Q: What are we starting from?

A: A 92-residue minibinder against a bacterial KilA-N domain-containing protein. All structures and binding outcomes here are computed, not measured.

Q: How do these two sit together?

Target: MIRNWLRTRDTIEFLGLWESIHNSNFNPVEFDGFRKEAGANAFTLSPSQWINKTHAIGIVSKSGRYGGTFAHSDIALEFASWISAEFKLYLIQDYKRLKSDENSRLSLNWNLNREIAKIKGL

Starting binder: MSLREFYRFLRERMRRLIRLAEENPEFSPDEPLPEDVLFSDENGEALYLAIGRDEDGRLFFVIEARDEAAGQSNRLRVEAEELLRAVERRLR

The two are predicted to dock like this:
Amino acid sequence: MIRNWLRTRDTIEFLGLWESIHNSNFNPVEFDGFRKEAGANAFTLSPSQWINKTHAIGIVSKSGRYGGTFAHSDIALEFASWISAEFKLYLIQDYKRLKSDENSRLSLNWNLNREIAKIKGL
Amino acid sequence: MSLREFYRFLRERMRRLIRLAEENPEFSPDEPLPEDVLFSDENGEALYLAIGRDEDGRLFFVIEARDEAAGQSNRLRVEAEELLRAVERRLR
């Protein structure tokens, strides 16, 4: 599933594309290095490493009580959309399961109502 | 679910959280607003949406992917008005 968003090749390629379009100070040599290493067993990448090495602006680290990794809205949507597309098959399967469970409950409920009606002579 | 249906769903959840934040201006990391589950499965993998407020009072969303089996998560924060506008542009 999703373990380290920044270490995946797809993520690094998207970030690099976004920075290449929007950031004239982006360092493509460092990006290419990370892209080649992405997905290798020992590869890790932190937001700070990405930002400091490539001069990226699409994500920033903020410190303090409400700190964390902030992303440009395009990057945040790609993150959410990528995950949503990957889970699409699971959502379809879960919908089928819920519909099957609903039909079973309706059938049970109908059988109980029939049994009550038999007892009351209805 | 199509990507357009996902954007509509996301927009509804964002608007709900913004409304909730406006109705509860005292919320904080110590007393956070409830997070919203955008997706979950039986393997403990889930996508969450939460809302926060920075020290200037500006709202931001937290998008979090959790993997309970691996004990890991990934979070991105984004200014709430900017994310909402970006989704609305994609739905036009």

A: The binder's fourth strand pairs with the target's backbone at T69 and A71. Its sheet and two helices cover the target's F70 and a largely hydrophobic helical face including A76, L77, F79, A80 and I83.

Q: The first round is D67S/N74Y. Would the binder be predicted to hold on more firmly?

A: No, less firmly. In the binder's fourth strand, N74 lies against the target's I2 and F79, whereas tyrosine keeps only F79. Position 67 grazes I2 either way. The pose moves, so the bulkier ring may fit poorly.

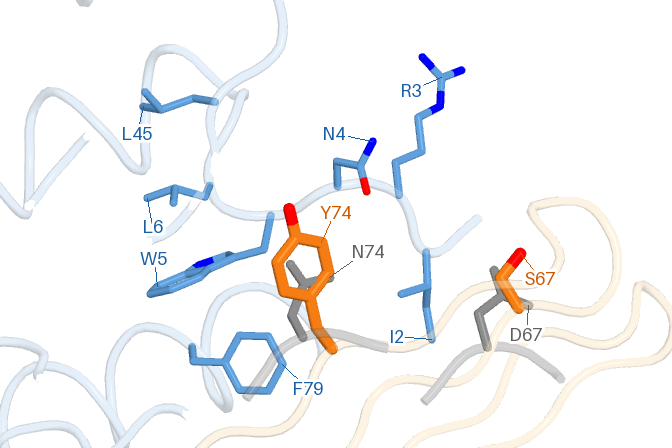
N74Y and D67S near target I2, N4 and F79, with old side chains gray, new ones orange and target residues blue. In every panel, a dashed line is a polar contact in that particular model; only those that persist from model to model count as bonds in the text.

Q: How does S40M/A46S/E79Y fare against the starting design?

A: It is predicted to fare better and becomes the best design so far. The binder's E79 had no lasting contact, but tyrosine hydrogen-bonds to the target's K62 and rests on F70, suiting both a polar and an aromatic neighbour. That is the likeliest gain, since M40 only brushes the target and S46 stays clear, though the pose also shifts.

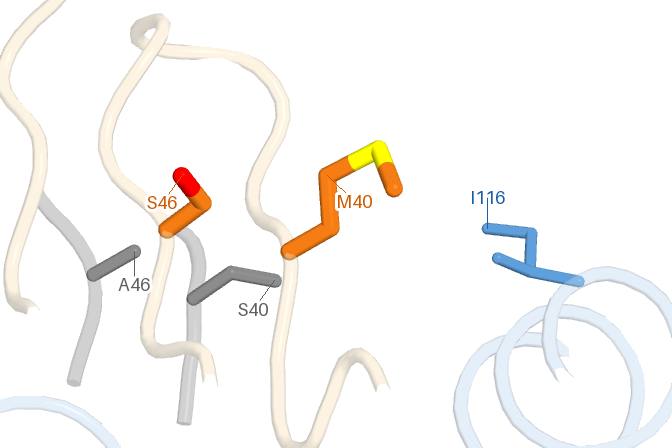
S40M and A46S, with target I116.

Q: Good or bad for predicted binding: E42Q/F60Q?

A: Very bad. The binder's F60, in the third strand, packs against the target's F70, which glutamine hardly reaches. Loop position 42 makes no steady contact in either form, so lost hydrophobic packing is the plausible cause.

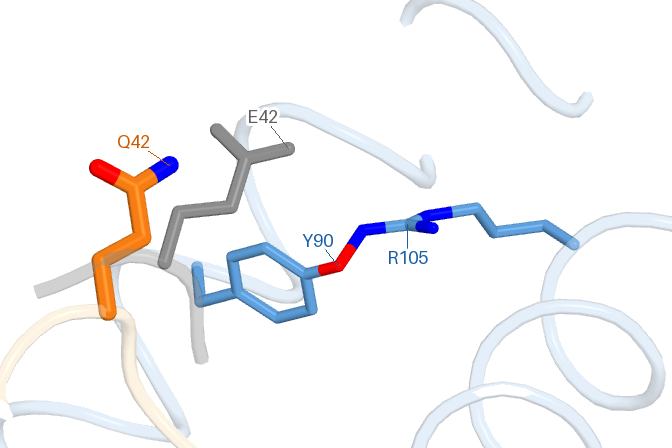
E42Q, with target Y90 and R105.

Q: Would F39L/S73Q/V87Y give a firmer predicted hold?

A: No, a much weaker one. The binder's V87, in the second helix, sits on the target's L77, and tyrosine loses that contact. Positions 39 and 73 contribute little before or after. The larger ring may displace the binder, whose F6 leaves the target's A80 and S84.

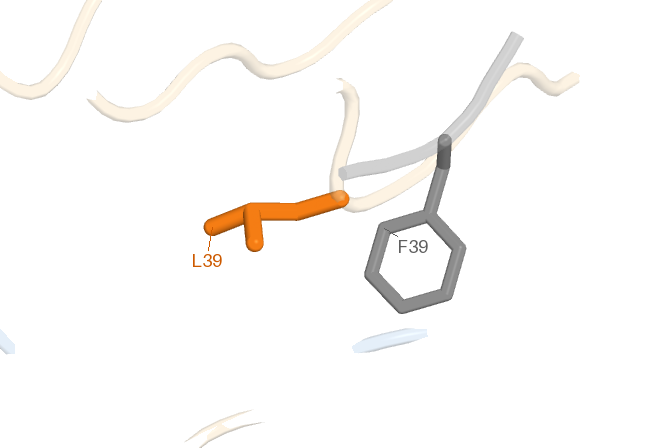
F39L, with the old binder laid onto the new pose and no target residue near enough to draw.

Q: How does Q72F/L76D compare with the best design so far?

A: Far worse, with no reliable pose predicted. The binder's Q72 hydrogen-bonded to the target's N4, while L76 nestled among I2, W5, T69, A71, A76 and F79. Burying a charge in that mostly nonpolar pocket is probably costly, although neither substitution appears alone.

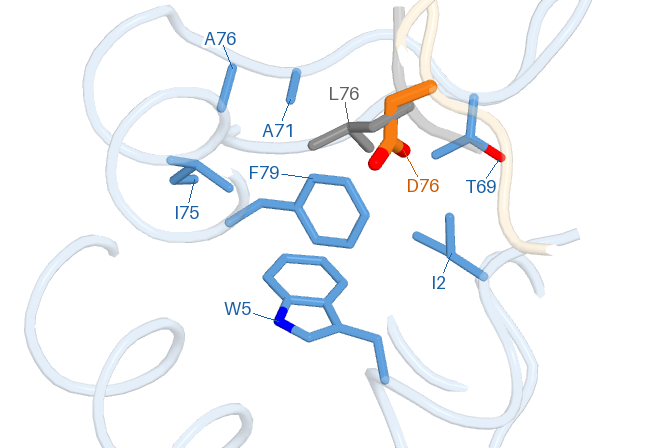
L76D laid onto the earlier pose, with target residues including W5, A71 and F79.

Q: Is Y7V/P29R/E55K good or bad for modelled binding?

A: Decidedly bad. The binder's Y7, in the first helix, leans on the target's L77, and valine seems too short to reach. In the loops, position 29 still meets the target's Y66, and 55 has no steady partner either way.

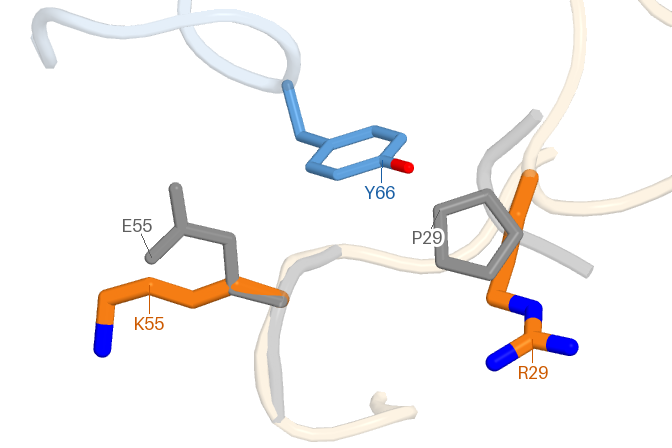
P29R and E55K near target Y66, with the old binder laid onto the new pose.

Q: With F60I/R75N/V87A, is the binder expected to grip more firmly?

A: No, about as firmly as before, so the best design so far stays. Isoleucine still packs against the target's F70, suggesting that binder position 60 need not be aromatic. Position 75 loses its backbone hydrogen bond to the target's M1 and alanine only skims L77, at little apparent cost.

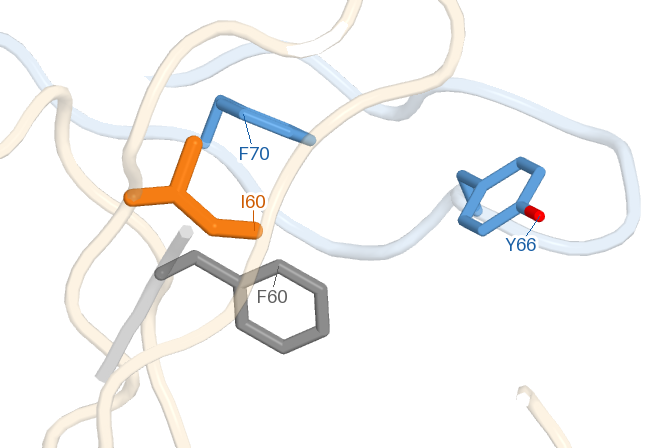
F60I, with target Y66 and F70.

Q: How does L3N/R53I/R77L fare?

A: Worse, by prediction. Leucine at binder position 77 keeps the strand pairing and the contact with the target's F70, but drops arginine's contacts with G67 and G68. Position 53 loses a faint touch on Y66. In the shifted pose, the binder's N3 hydrogen-bonds to the backbone of the target's Y90 and L91, where leucine had grazed S81. No single culprit stands out.

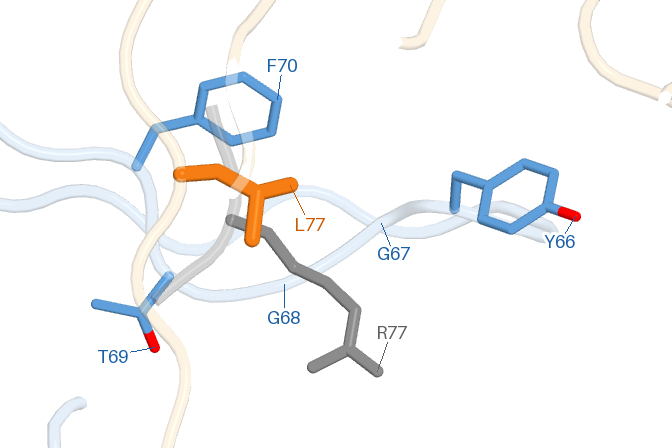
R77L beside target residues Y66 through F70.

Q: Good or bad for computed binding: R77N/L83F?

A: Good, and it becomes the best design so far. Like leucine, asparagine at binder position 77 keeps the pairing and F70 while giving up the target's G67 and G68, so those glycine contacts look dispensable. In the second helix, F83 covers the target's A76 as well as L77, and the broader hydrophobic contact may explain the gain. The binder's Y7 also gains a hydrogen bond to L77's backbone.

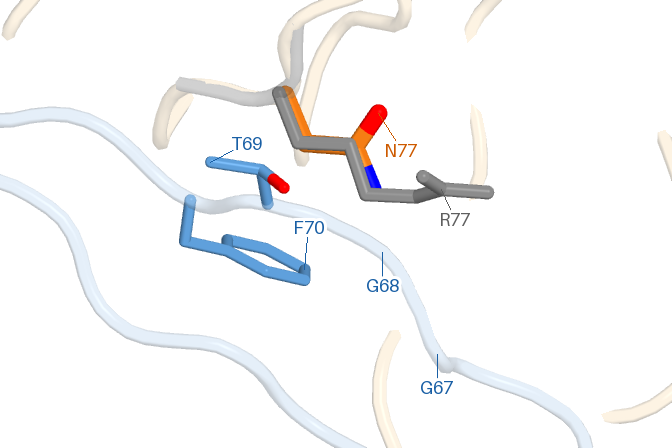
R77N beside target G67 through F70, with the old binder laid onto the new pose.

Q: Would F9L/F60Y tighten the predicted hold?

A: No, it is about as firm, and neither substitution is kept. Binder position 9 has no steady contact with either side chain. Tyrosine at 60 meets the target's F70 as phenylalanine does, so the extra hydroxyl appears tolerated.

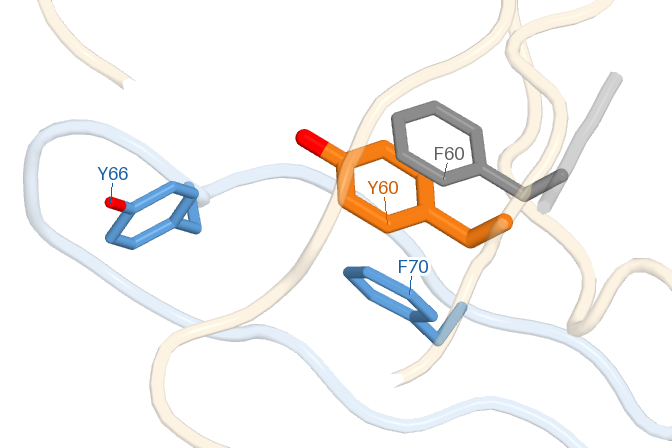
F60Y, with target Y66 and F70.

Q: How does D30K/A65E measure up to the best design so far?

A: It is predicted to do worse. The binder's A65, in the third strand, tucks against the target's I83 and F87, while glutamate keeps only I83. A charge probably suits this greasy patch poorly. Lysine at loop position 30 also loses aspartate's slight contact with the target's R65.

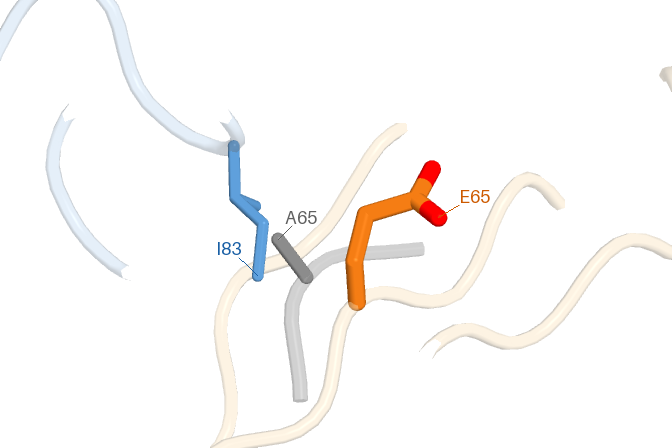
A65E near target I83, with the old binder laid onto the new pose.

Q: Good or bad in the model: F6V/E31V/Y79K?

A: Very bad. Valine at binder position 6 trades the target's A80 for F87, and valine at 31 loses a salt bridge to R114. Lysine at 79 loses both of tyrosine's partners, F70 and K62, and might be repelled by the latter. Any of these could contribute.

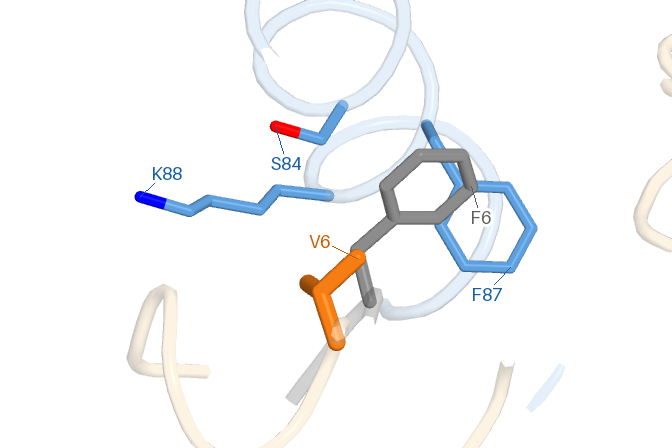
F6V near target S84, F87 and K88, with the old binder laid onto the new pose.

Q: Would F60L/Y79A be expected to bind more firmly?

A: No, far less firmly. The binder's L60 still packs on the target's F70, but A79 reaches neither F70 nor K62. Since isoleucine and tyrosine were tolerated at 60, removing Y79 is the likelier cause.

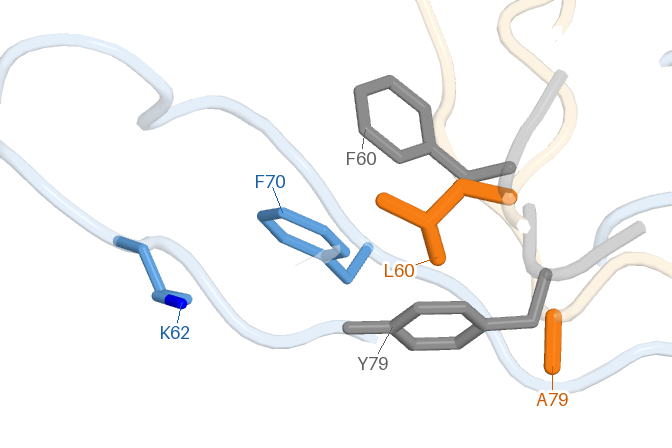
F60L and Y79A, with target K62 and F70.

Q: How does Y7N/E42W fare?

A: Far worse in the prediction. Asparagine at binder position 7 loses both the packing and the hydrogen bond with the target's L77, and W42 finds no steady partner. The first helix slips from A80, S81 and S84 toward Y90, suggesting that tyrosine helps anchor it.

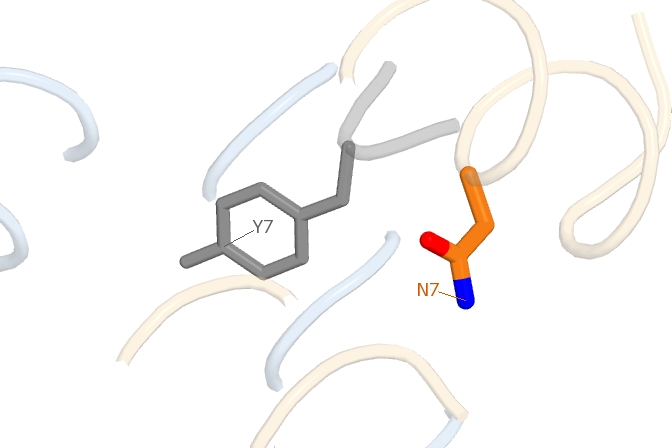
Y7N, with the old binder laid onto the new pose and no target residue within drawing range.

Q: Good or bad for predicted binding: P29D/Y79P?

A: Strongly bad. Binder position 29 merely swaps a glancing contact with the target's Y66 for one with R114. Proline at 79 loses K62 and F70 and just brushes A71. Lacking a backbone NH, it may also disturb the strand.

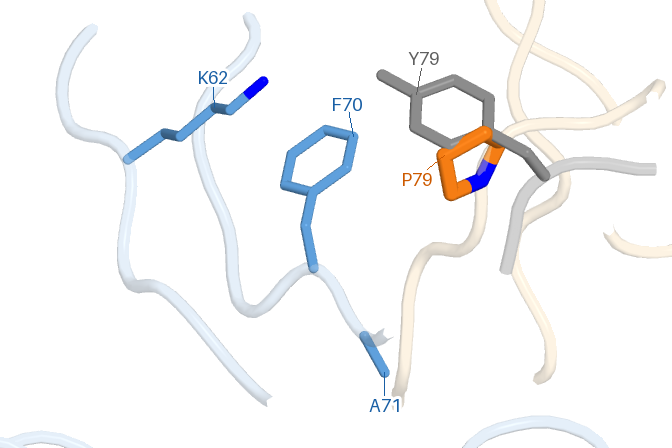
Y79P, with target K62, F70 and A71.

Q: Does E31R/Q72D give a firmer modelled hold?

A: No, about the same, and it is not carried forward. Arginine at binder position 31 loses the salt bridge to the target's R114, which therefore seems optional. Position 72 only grazes the target's N-terminus before and after.

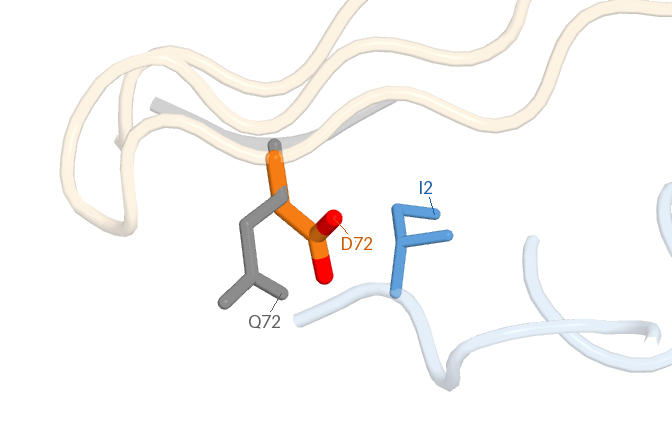
Q72D near target I2, with the old binder laid onto the new pose.

Q: How does L3S/L38Y/M40W compare?

A: It is predicted to fare far worse. The binder's L3 rests on the target's S81, whereas serine lies by Y90 and D94. Y38 has no steady contact, and W40 just touches S84. The first helix again leaves its site, perhaps for want of leucine's packing, though the two bulky strand substitutions could also be responsible.

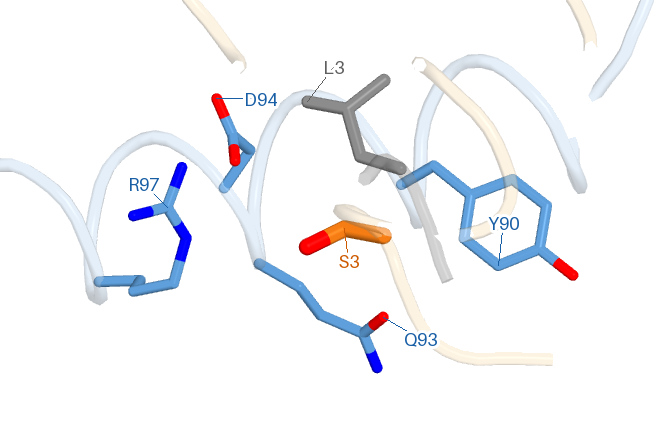
L3S near target Y90, Q93, D94 and R97, with the old binder laid onto the new pose.

Q: Which design is best overall?

A: The one carrying S40M/A46S/R77N/E79Y/L83F, from rounds two and nine. Its interface is confidently modelled, and it is predicted to bind far better than the start.

Final binder: MSLREFYRFLRERMRRLIRLAEENPEFSPDEPLPEDVLFMDENGESLYLAIGRDEDGRLFFVIEARDEAAGQSNRLNVYAEEFLRAVERRLR

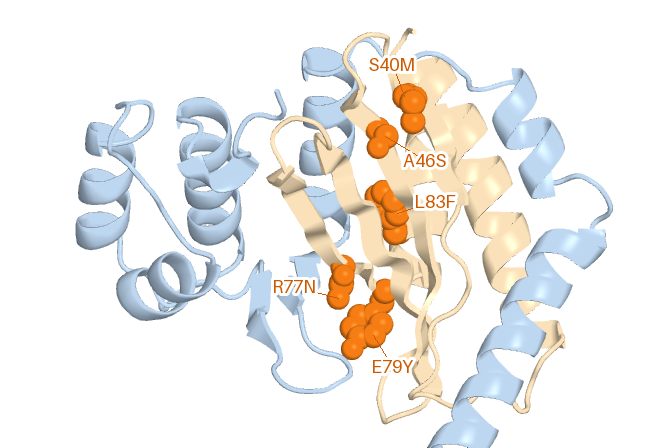
The final complex, target pale blue and binder pale orange, with side chains that differ from the start as orange spheres.

Q: What does this target want from a binder?

A: The predictions favor a strand paired with the target's T69 and A71, flanked by hydrophobic packing. On the binder, that means tyrosine at 79 for the target's K62 and F70, a sizeable hydrophobic or aromatic residue at 60 for F70, and leucine at 76 in the pocket by W5 and F79. They also favor phenylalanine at 83 over the target's A76 and L77, alanine at 65 against I83 and F87, and the binder's L3, F6 and Y7 along the target's helix. Position 77 pairs through its backbone and need not be arginine.

They disfavor charges at 65 and 76, glutamine at 60, tyrosine at 74 or 87, smaller side chains at 3, 6 or 7, and losing Y79. Since substitutions always came in groups, each preference remains an inference.